Engineer: The target is acyl-coenzyme A thioesterase THEM4: MANTTWESFSVTQPQQTSADCFVCGVENESGLRARFFELENGEVAARFTVPEIHNGYPGRAHGGVSGALLDEVIGRAIILLDPEVWGVTVEFTVRFRKPIPTVTLLTARGRVTENGGRRFTGAGELYLPDGVVAATATGIYIKLPLDRIVDTSDADRHSLLEAGWRRRSLPDDPREFRFPTPTNR

The starting minibinder is: NDLDPRQVMRVLLQLLNELDEKGIRNATATIIFRDKAGRLVRARGTSRADPDDPDGRIVTYTFKIISIQ

Analyst: Every structure and outcome here is computed, with no experimental confirmation.

Engineer: If we introduce Arg6Ala, Glu21Ser and Phe63Val into the binder, should we expect improvement?

Analyst: No, expect no meaningful change. In the binder's first helix, Ala6 gives up salt bridges to target Asp71 and Glu72, and Ser21 loses only a faint contact. In its third strand, Val63 keeps the backbone hydrogen bond to target Phe92. Only improvements carry forward, so the starting design remains the parent sequence.

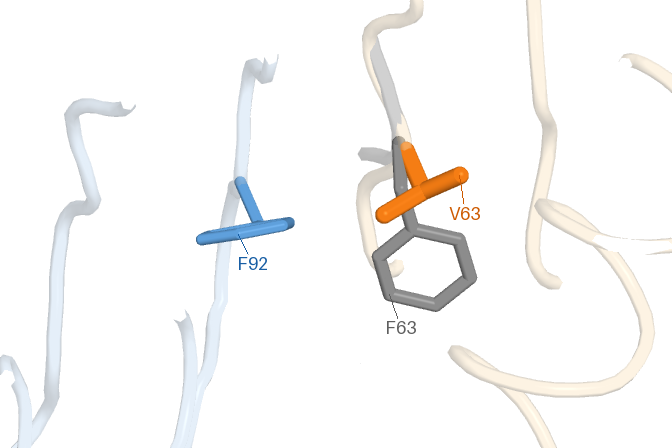
Phe63Val beside target Phe92, with the old side chain gray, the new one orange and target residues blue. The close-ups each come from a single predicted structure, whose polar contacts are dashed; some don't hold up in repeat predictions, and the text doesn't count them.

Engineer: True or false: Gln14His, Phe63Trp and Ile65Ala strengthen binding.

Analyst: False; predicted binding is essentially unchanged. His14 still meets target His62. The binder repositions, with Trp63 taking over the backbone bond to target Val90 that position 65 loses. The strands appear to pair in a different register.

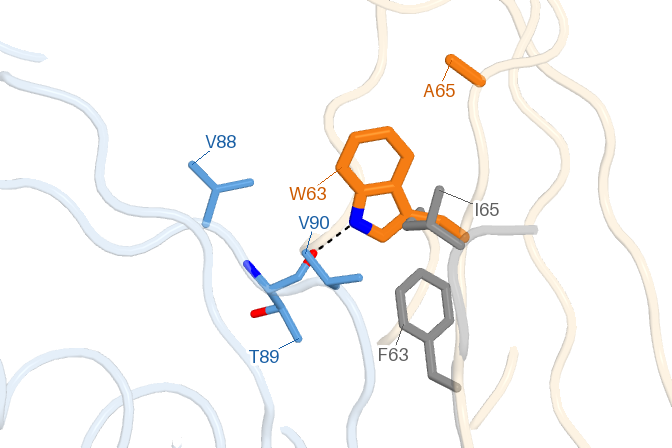
Phe63Trp and Ile65Ala near target Val88, Thr89 and Val90, with the old binder overlaid on the new pose.

Engineer: Is the Leu16Tyr, Phe63Ile variant affinity-enhancing, affinity-reducing or neutral?

Analyst: Strongly affinity-enhancing, by prediction, and it becomes the parent sequence. Leu16 had no lasting contact, whereas Tyr16 reaches from the helix to target Gly63 and Phe96, plausibly because its ring is longer and flatter. Ile63 preserves the bond to target Phe92. As the binder resettles, its Leu13 meets target Gly67 and Ala68 and its Asn17 bonds to the target's Gly63 backbone, while Arg6 loses its salt bridges. Neither mutation can be credited alone.

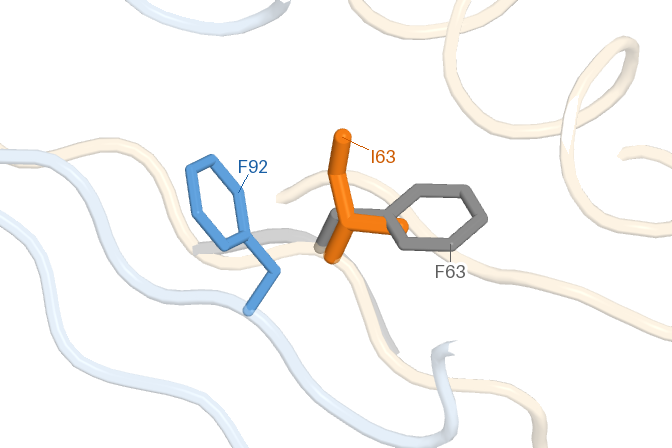
Phe63Ile beside target Phe92.

Engineer: Does the Pro5Arg, Asp50Asn, Ile63Lys variant bind more tightly than the parent sequence?

Analyst: No, it is predicted to bind far less tightly, with no reliable placement. Helix residue Pro5 had rested against target Val88, and loop residue Asp50 had paired with target Arg95. Neutralizing that acid or putting a charge near target Phe92 could each be costly.

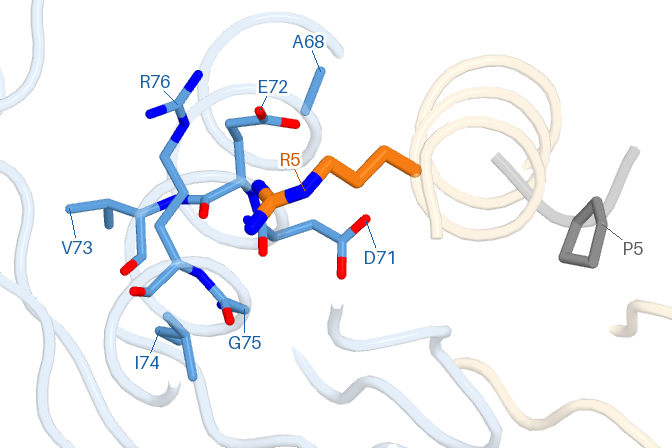
Pro5Arg near target Asp71, Glu72 and Arg76, with the variant overlaid on the earlier pose.

Engineer: Should we expect improvement from Tyr16Leu, Thr46Val and Ile63Phe?

Analyst: No, expect a steep decline. This undoes both accepted mutations. Leu16 no longer reaches target Gly63 or Phe96, though Phe63 keeps its backbone bond. Position 46, in the second strand, stays off the target.

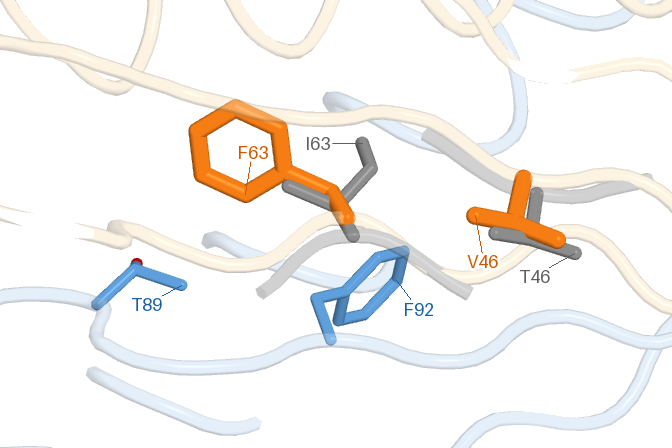
Ile63Phe and Thr46Val, with target Thr89 and Phe92.

Engineer: True or false: Thr46Val and Ile63Phe alone strengthen binding.

Analyst: False; modelled binding gets much weaker, even with Tyr16 retained. The mutated positions keep their previous roles, but binder Leu13 leaves target Gly64 and Ala68, and Tyr16 leaves target Gly63. The effect may be indirect, through how the helix sits.

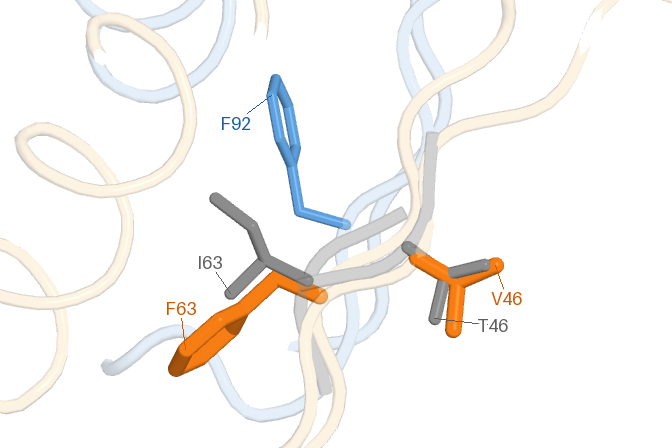
Ile63Phe and Thr46Val, with target Phe92.

Engineer: How would you classify Asp50Glu, Ile63Leu and Lys64Arg together?

Analyst: As sharply affinity-reducing, by prediction. Glu50 and Arg64 conserve charge yet lose their respective partners, target Arg95 and Glu91, so geometry seems to matter too. The binder slides, Leu63 bonds to target Val90 instead of Phe92, and Asn17 loses its hydrogen bonds.

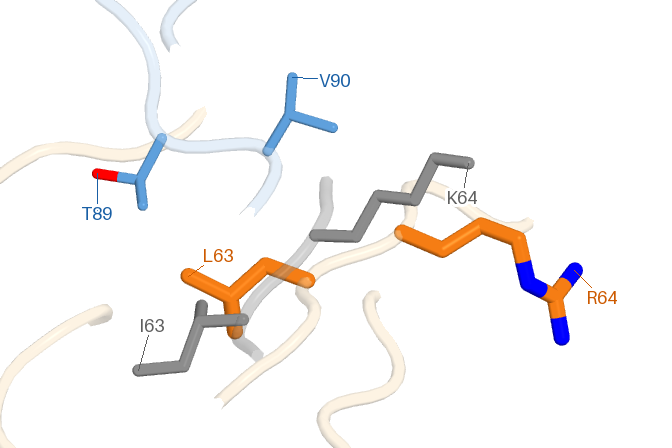
Ile63Leu and Lys64Arg near target Thr89 and Val90, with the old binder overlaid on the new pose.

Engineer: Does the Met9Leu, Asn17Ser variant bind more tightly?

Analyst: No, far less tightly in the prediction. In the helix, Leu9 keeps target Asp71 and Phe92 but drops Thr89. Asn17 had touched target His62 and bonded to the Gly63 and Gly64 backbone; Ser17 only grazes Gly63, perhaps being too short. The binder moves, and Tyr16 loses its contacts.

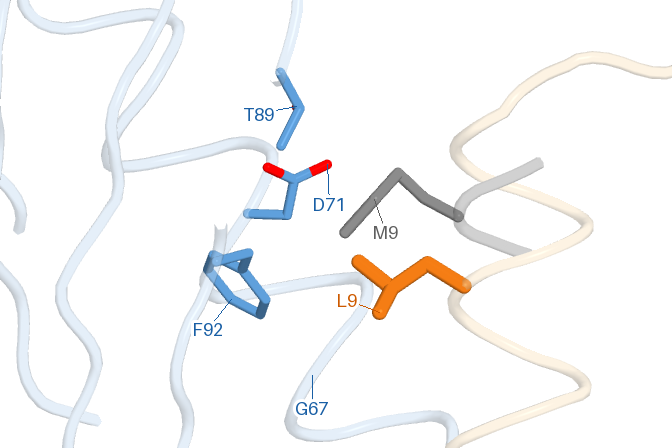
Met9Leu among target Gly67, Asp71, Thr89 and Phe92.

Engineer: Would Arg6Leu, Asn17Gly and Glu21Ser improve the binder?

Analyst: No, expect a large decline, with no dependable binding mode. Arg6 and Glu21 had only marginal contacts in this parent sequence, so Gly17 is my suspect: it removes the hydrogen-bonding side chain and can destabilize a helix.

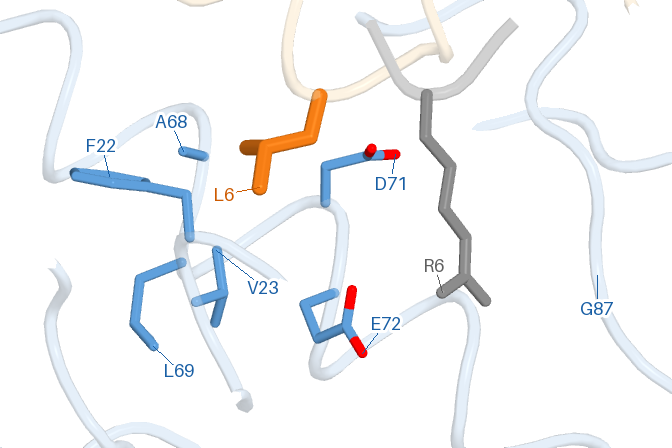
Arg6Leu near target Phe22, Asp71 and Glu72, with the variant overlaid on the earlier pose.

Engineer: True or false: Met9Leu, Glu21Lys and Ile63Phe strengthen binding.

Analyst: True, predicted binding improves, and this becomes the parent sequence. Phe63 keeps its backbone bond and now nestles against target Thr89 and Phe92, while Leu9 holds Asp71 and Phe92 but releases Thr89. Lys21 merely brushes target Gly56 and His62, and binder Val59 gains side-chain contact with target Phe96. Leu9 and Phe63 both appeared in weaker variants, so their value probably depends on the accompanying mutations.

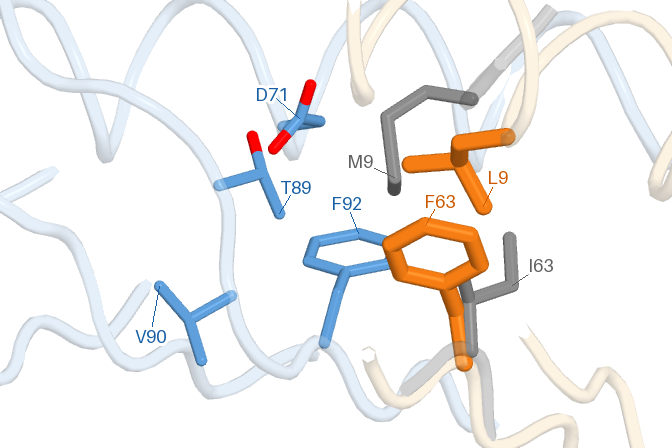
Ile63Phe and Met9Leu among target Asp71, Thr89, Val90 and Phe92.

Engineer: Is Leu13Ile with Ile58Phe and Tyr61Ala enhancing, reducing or neutral?

Analyst: Strongly affinity-reducing, by prediction, leaving no credible docked structure. Leu13 had lain against target Gly64 and Gly67, loop residue Ile58 against Arg95, and strand residue Tyr61 against Phe96. Branching near the helix backbone, added loop bulk or the missing ring could each spoil the fit.

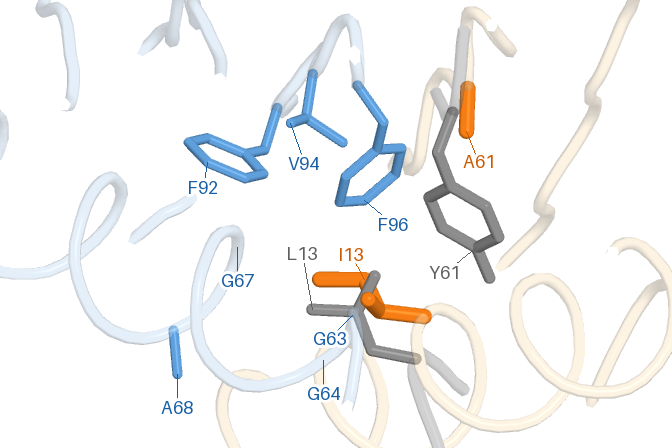
Leu13Ile and Tyr61Ala near target Gly64, Gly67, Val94 and Phe96.

Engineer: Does the Arg6Lys, Tyr16Phe, Ile58Met variant bind more tightly?

Analyst: No, computed binding is much weaker. Arg6 bridges target Asp71 and Glu72 in this parent sequence; Lys6 keeps only the Asp71 bridge, adding contacts with Trp86 and Thr89. Met58 trades target Arg95 for Arg97. Phe16 loses target Phe96, suggesting that a ring alone is insufficient.

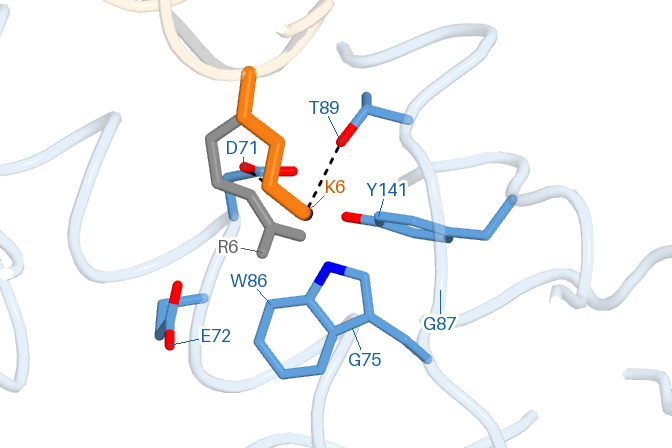
Arg6Lys near target Asp71, Glu72, Trp86 and Thr89.

Engineer: Should we expect Thr46Val and Lys64Glu to help?

Analyst: No, expect a marked drop. Glu64 loses contact with target Glu91, plausibly through charge repulsion. Val46 again makes no contact, but every variant carrying it fares badly, so it may contribute.

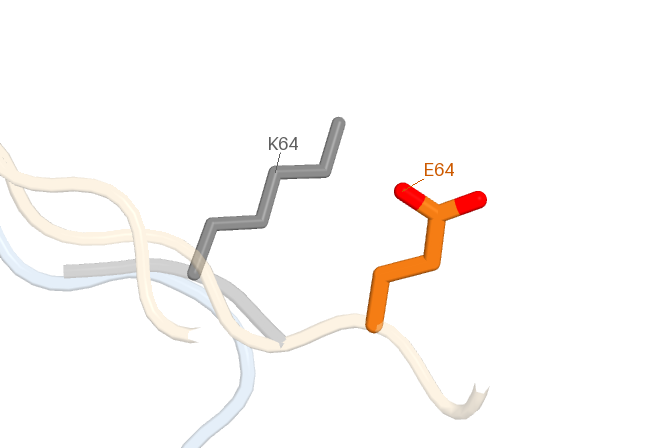
Lys64Glu, with the old binder overlaid on the new pose and no target residue close enough to draw.

Engineer: True or false: Arg10Tyr, Lys36Leu and Tyr61Ile strengthen binding.

Analyst: False; predicted binding is about the same. In the helix, Tyr10 exchanges a salt bridge to target Glu72 for packing against Phe22, Gly64, Val65 and Ala68. Loop residue Leu36 only skims target Asp154. As the binder shifts, Ile61 leaves target Phe96 and bonds to Phe92 instead of Val94. Gains and losses may cancel.

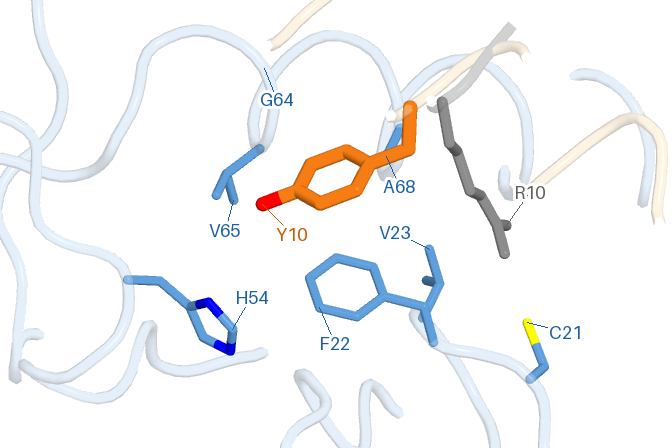
Arg10Tyr among target Phe22, Gly64, Val65 and Ala68.

Engineer: How would you classify Arg6Asn, Tyr16Trp and Lys64Asn?

Analyst: Heavily affinity-reducing, by prediction. Asn6 abandons the acidic pair for target Cys21 and Phe22. Trp16 spreads across target His62, Gly63, Gly64 and Phe96, and Asn64 hydrogen-bonds to Glu91. However, the binder moves, losing side-chain contacts at Pro5, Val59 and Ile65, which may outweigh the gains.

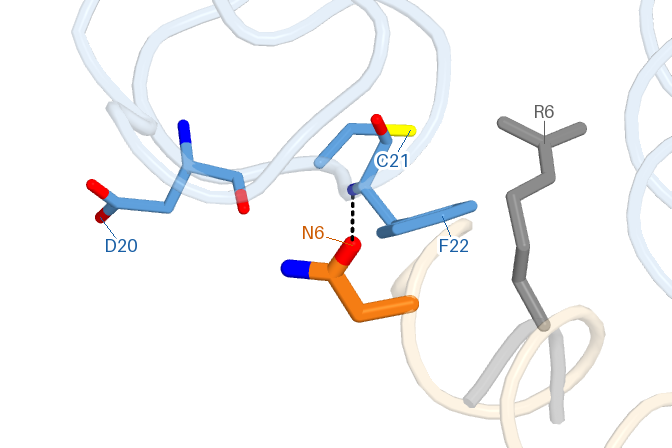
Arg6Asn near target Asp20, Cys21 and Phe22, with the old binder overlaid on the new pose.

Engineer: Does the Leu9Phe, Asp50Gln variant bind more tightly?

Analyst: No, far less tightly in the model. Phe9 leaves target Asp71 and Phe92 for Phe22 and Ala68, perhaps too bulky for the original site, and the binder is displaced. Uncharged Gln50 loses the salt bridge to target Arg95.

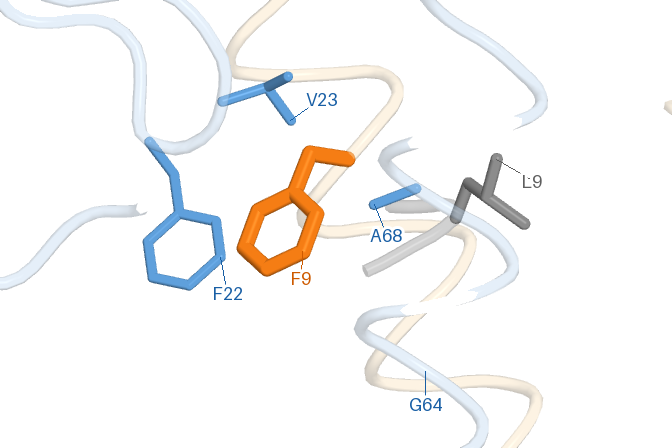
Leu9Phe near target Phe22 and Ala68, with the old binder overlaid on the new pose.

Engineer: Should we expect improvement from Pro5Met, Arg6Phe and Ile65Ala?

Analyst: No, expect a substantial decline and a different binding arrangement. Met5 loses target Val88 and Ala65 loses Val90. Phe6 leaves the acids for target Phe22, Gly64, Val65 and Ala68, a patch that may suit its nonpolar ring better.

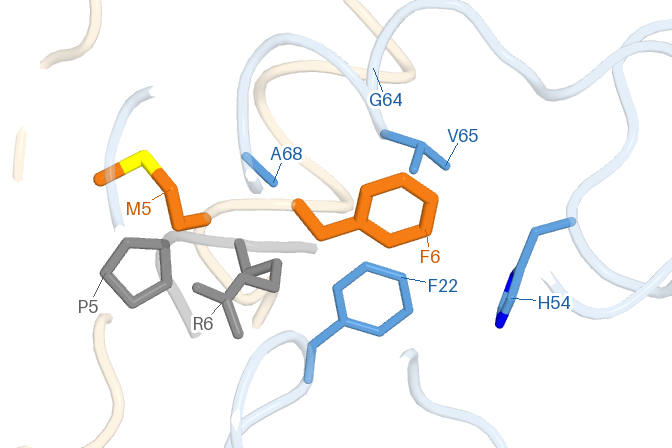
Arg6Phe and Pro5Met, with target Phe22, Gly64, Val65 and Ala68 and the old binder overlaid on the new pose.

Engineer: Which design is best overall?

Analyst: The one carrying Met9Leu, Leu16Tyr and Glu21Lys, with Phe63 restored. It is predicted to bind far better than the start, through a confidently modelled interface: NDLDPRQVLRVLLQLYNELDKKGIRNATATIIFRDKAGRLVRARGTSRADPDDPDGRIVTYTFKIISIQ

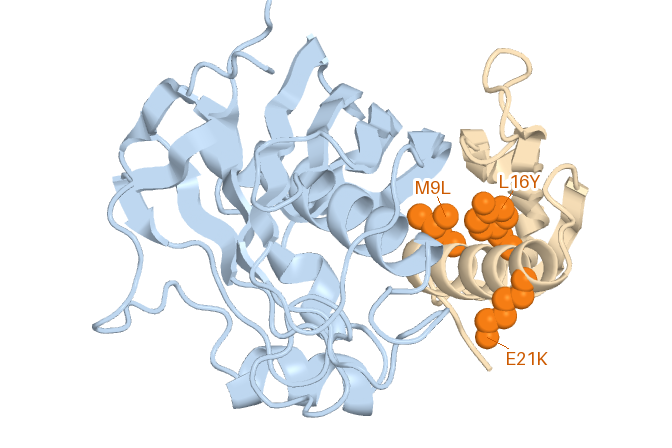
The final complex, with the target pale blue, the binder pale orange and side chains differing from the start as orange spheres.

Engineer: What does this target want from a binder?

Analyst: The predictions favor a strand and a helix working together. Binder Val59, Tyr61, Phe63 and Ile65 pair through their backbones with target Phe96, Val94, Phe92 and Val90, respectively, and supply hydrophobic packing. Position 63 suits phenylalanine or isoleucine, depending on context.

On the helix, they favor leucines at 9 and 13 against target Phe92 and the glycine-rich helix, tyrosine at 16 against Phe96, and asparagine at 17 bonding to the Gly64 backbone. Around this core, binder Asp50 complements target Arg95, Lys64 lies against Glu91, and Arg6 meets Asp71 and Glu72, although the starting design tolerates losing Arg6.

They disfavor variants that shorten Asn17, replace Tyr16 or Asp50, enlarge Leu9, introduce Val46, or place lysine at 63 or glutamate at 64. Because these mutations always come in combinations, each individual preference remains an inference.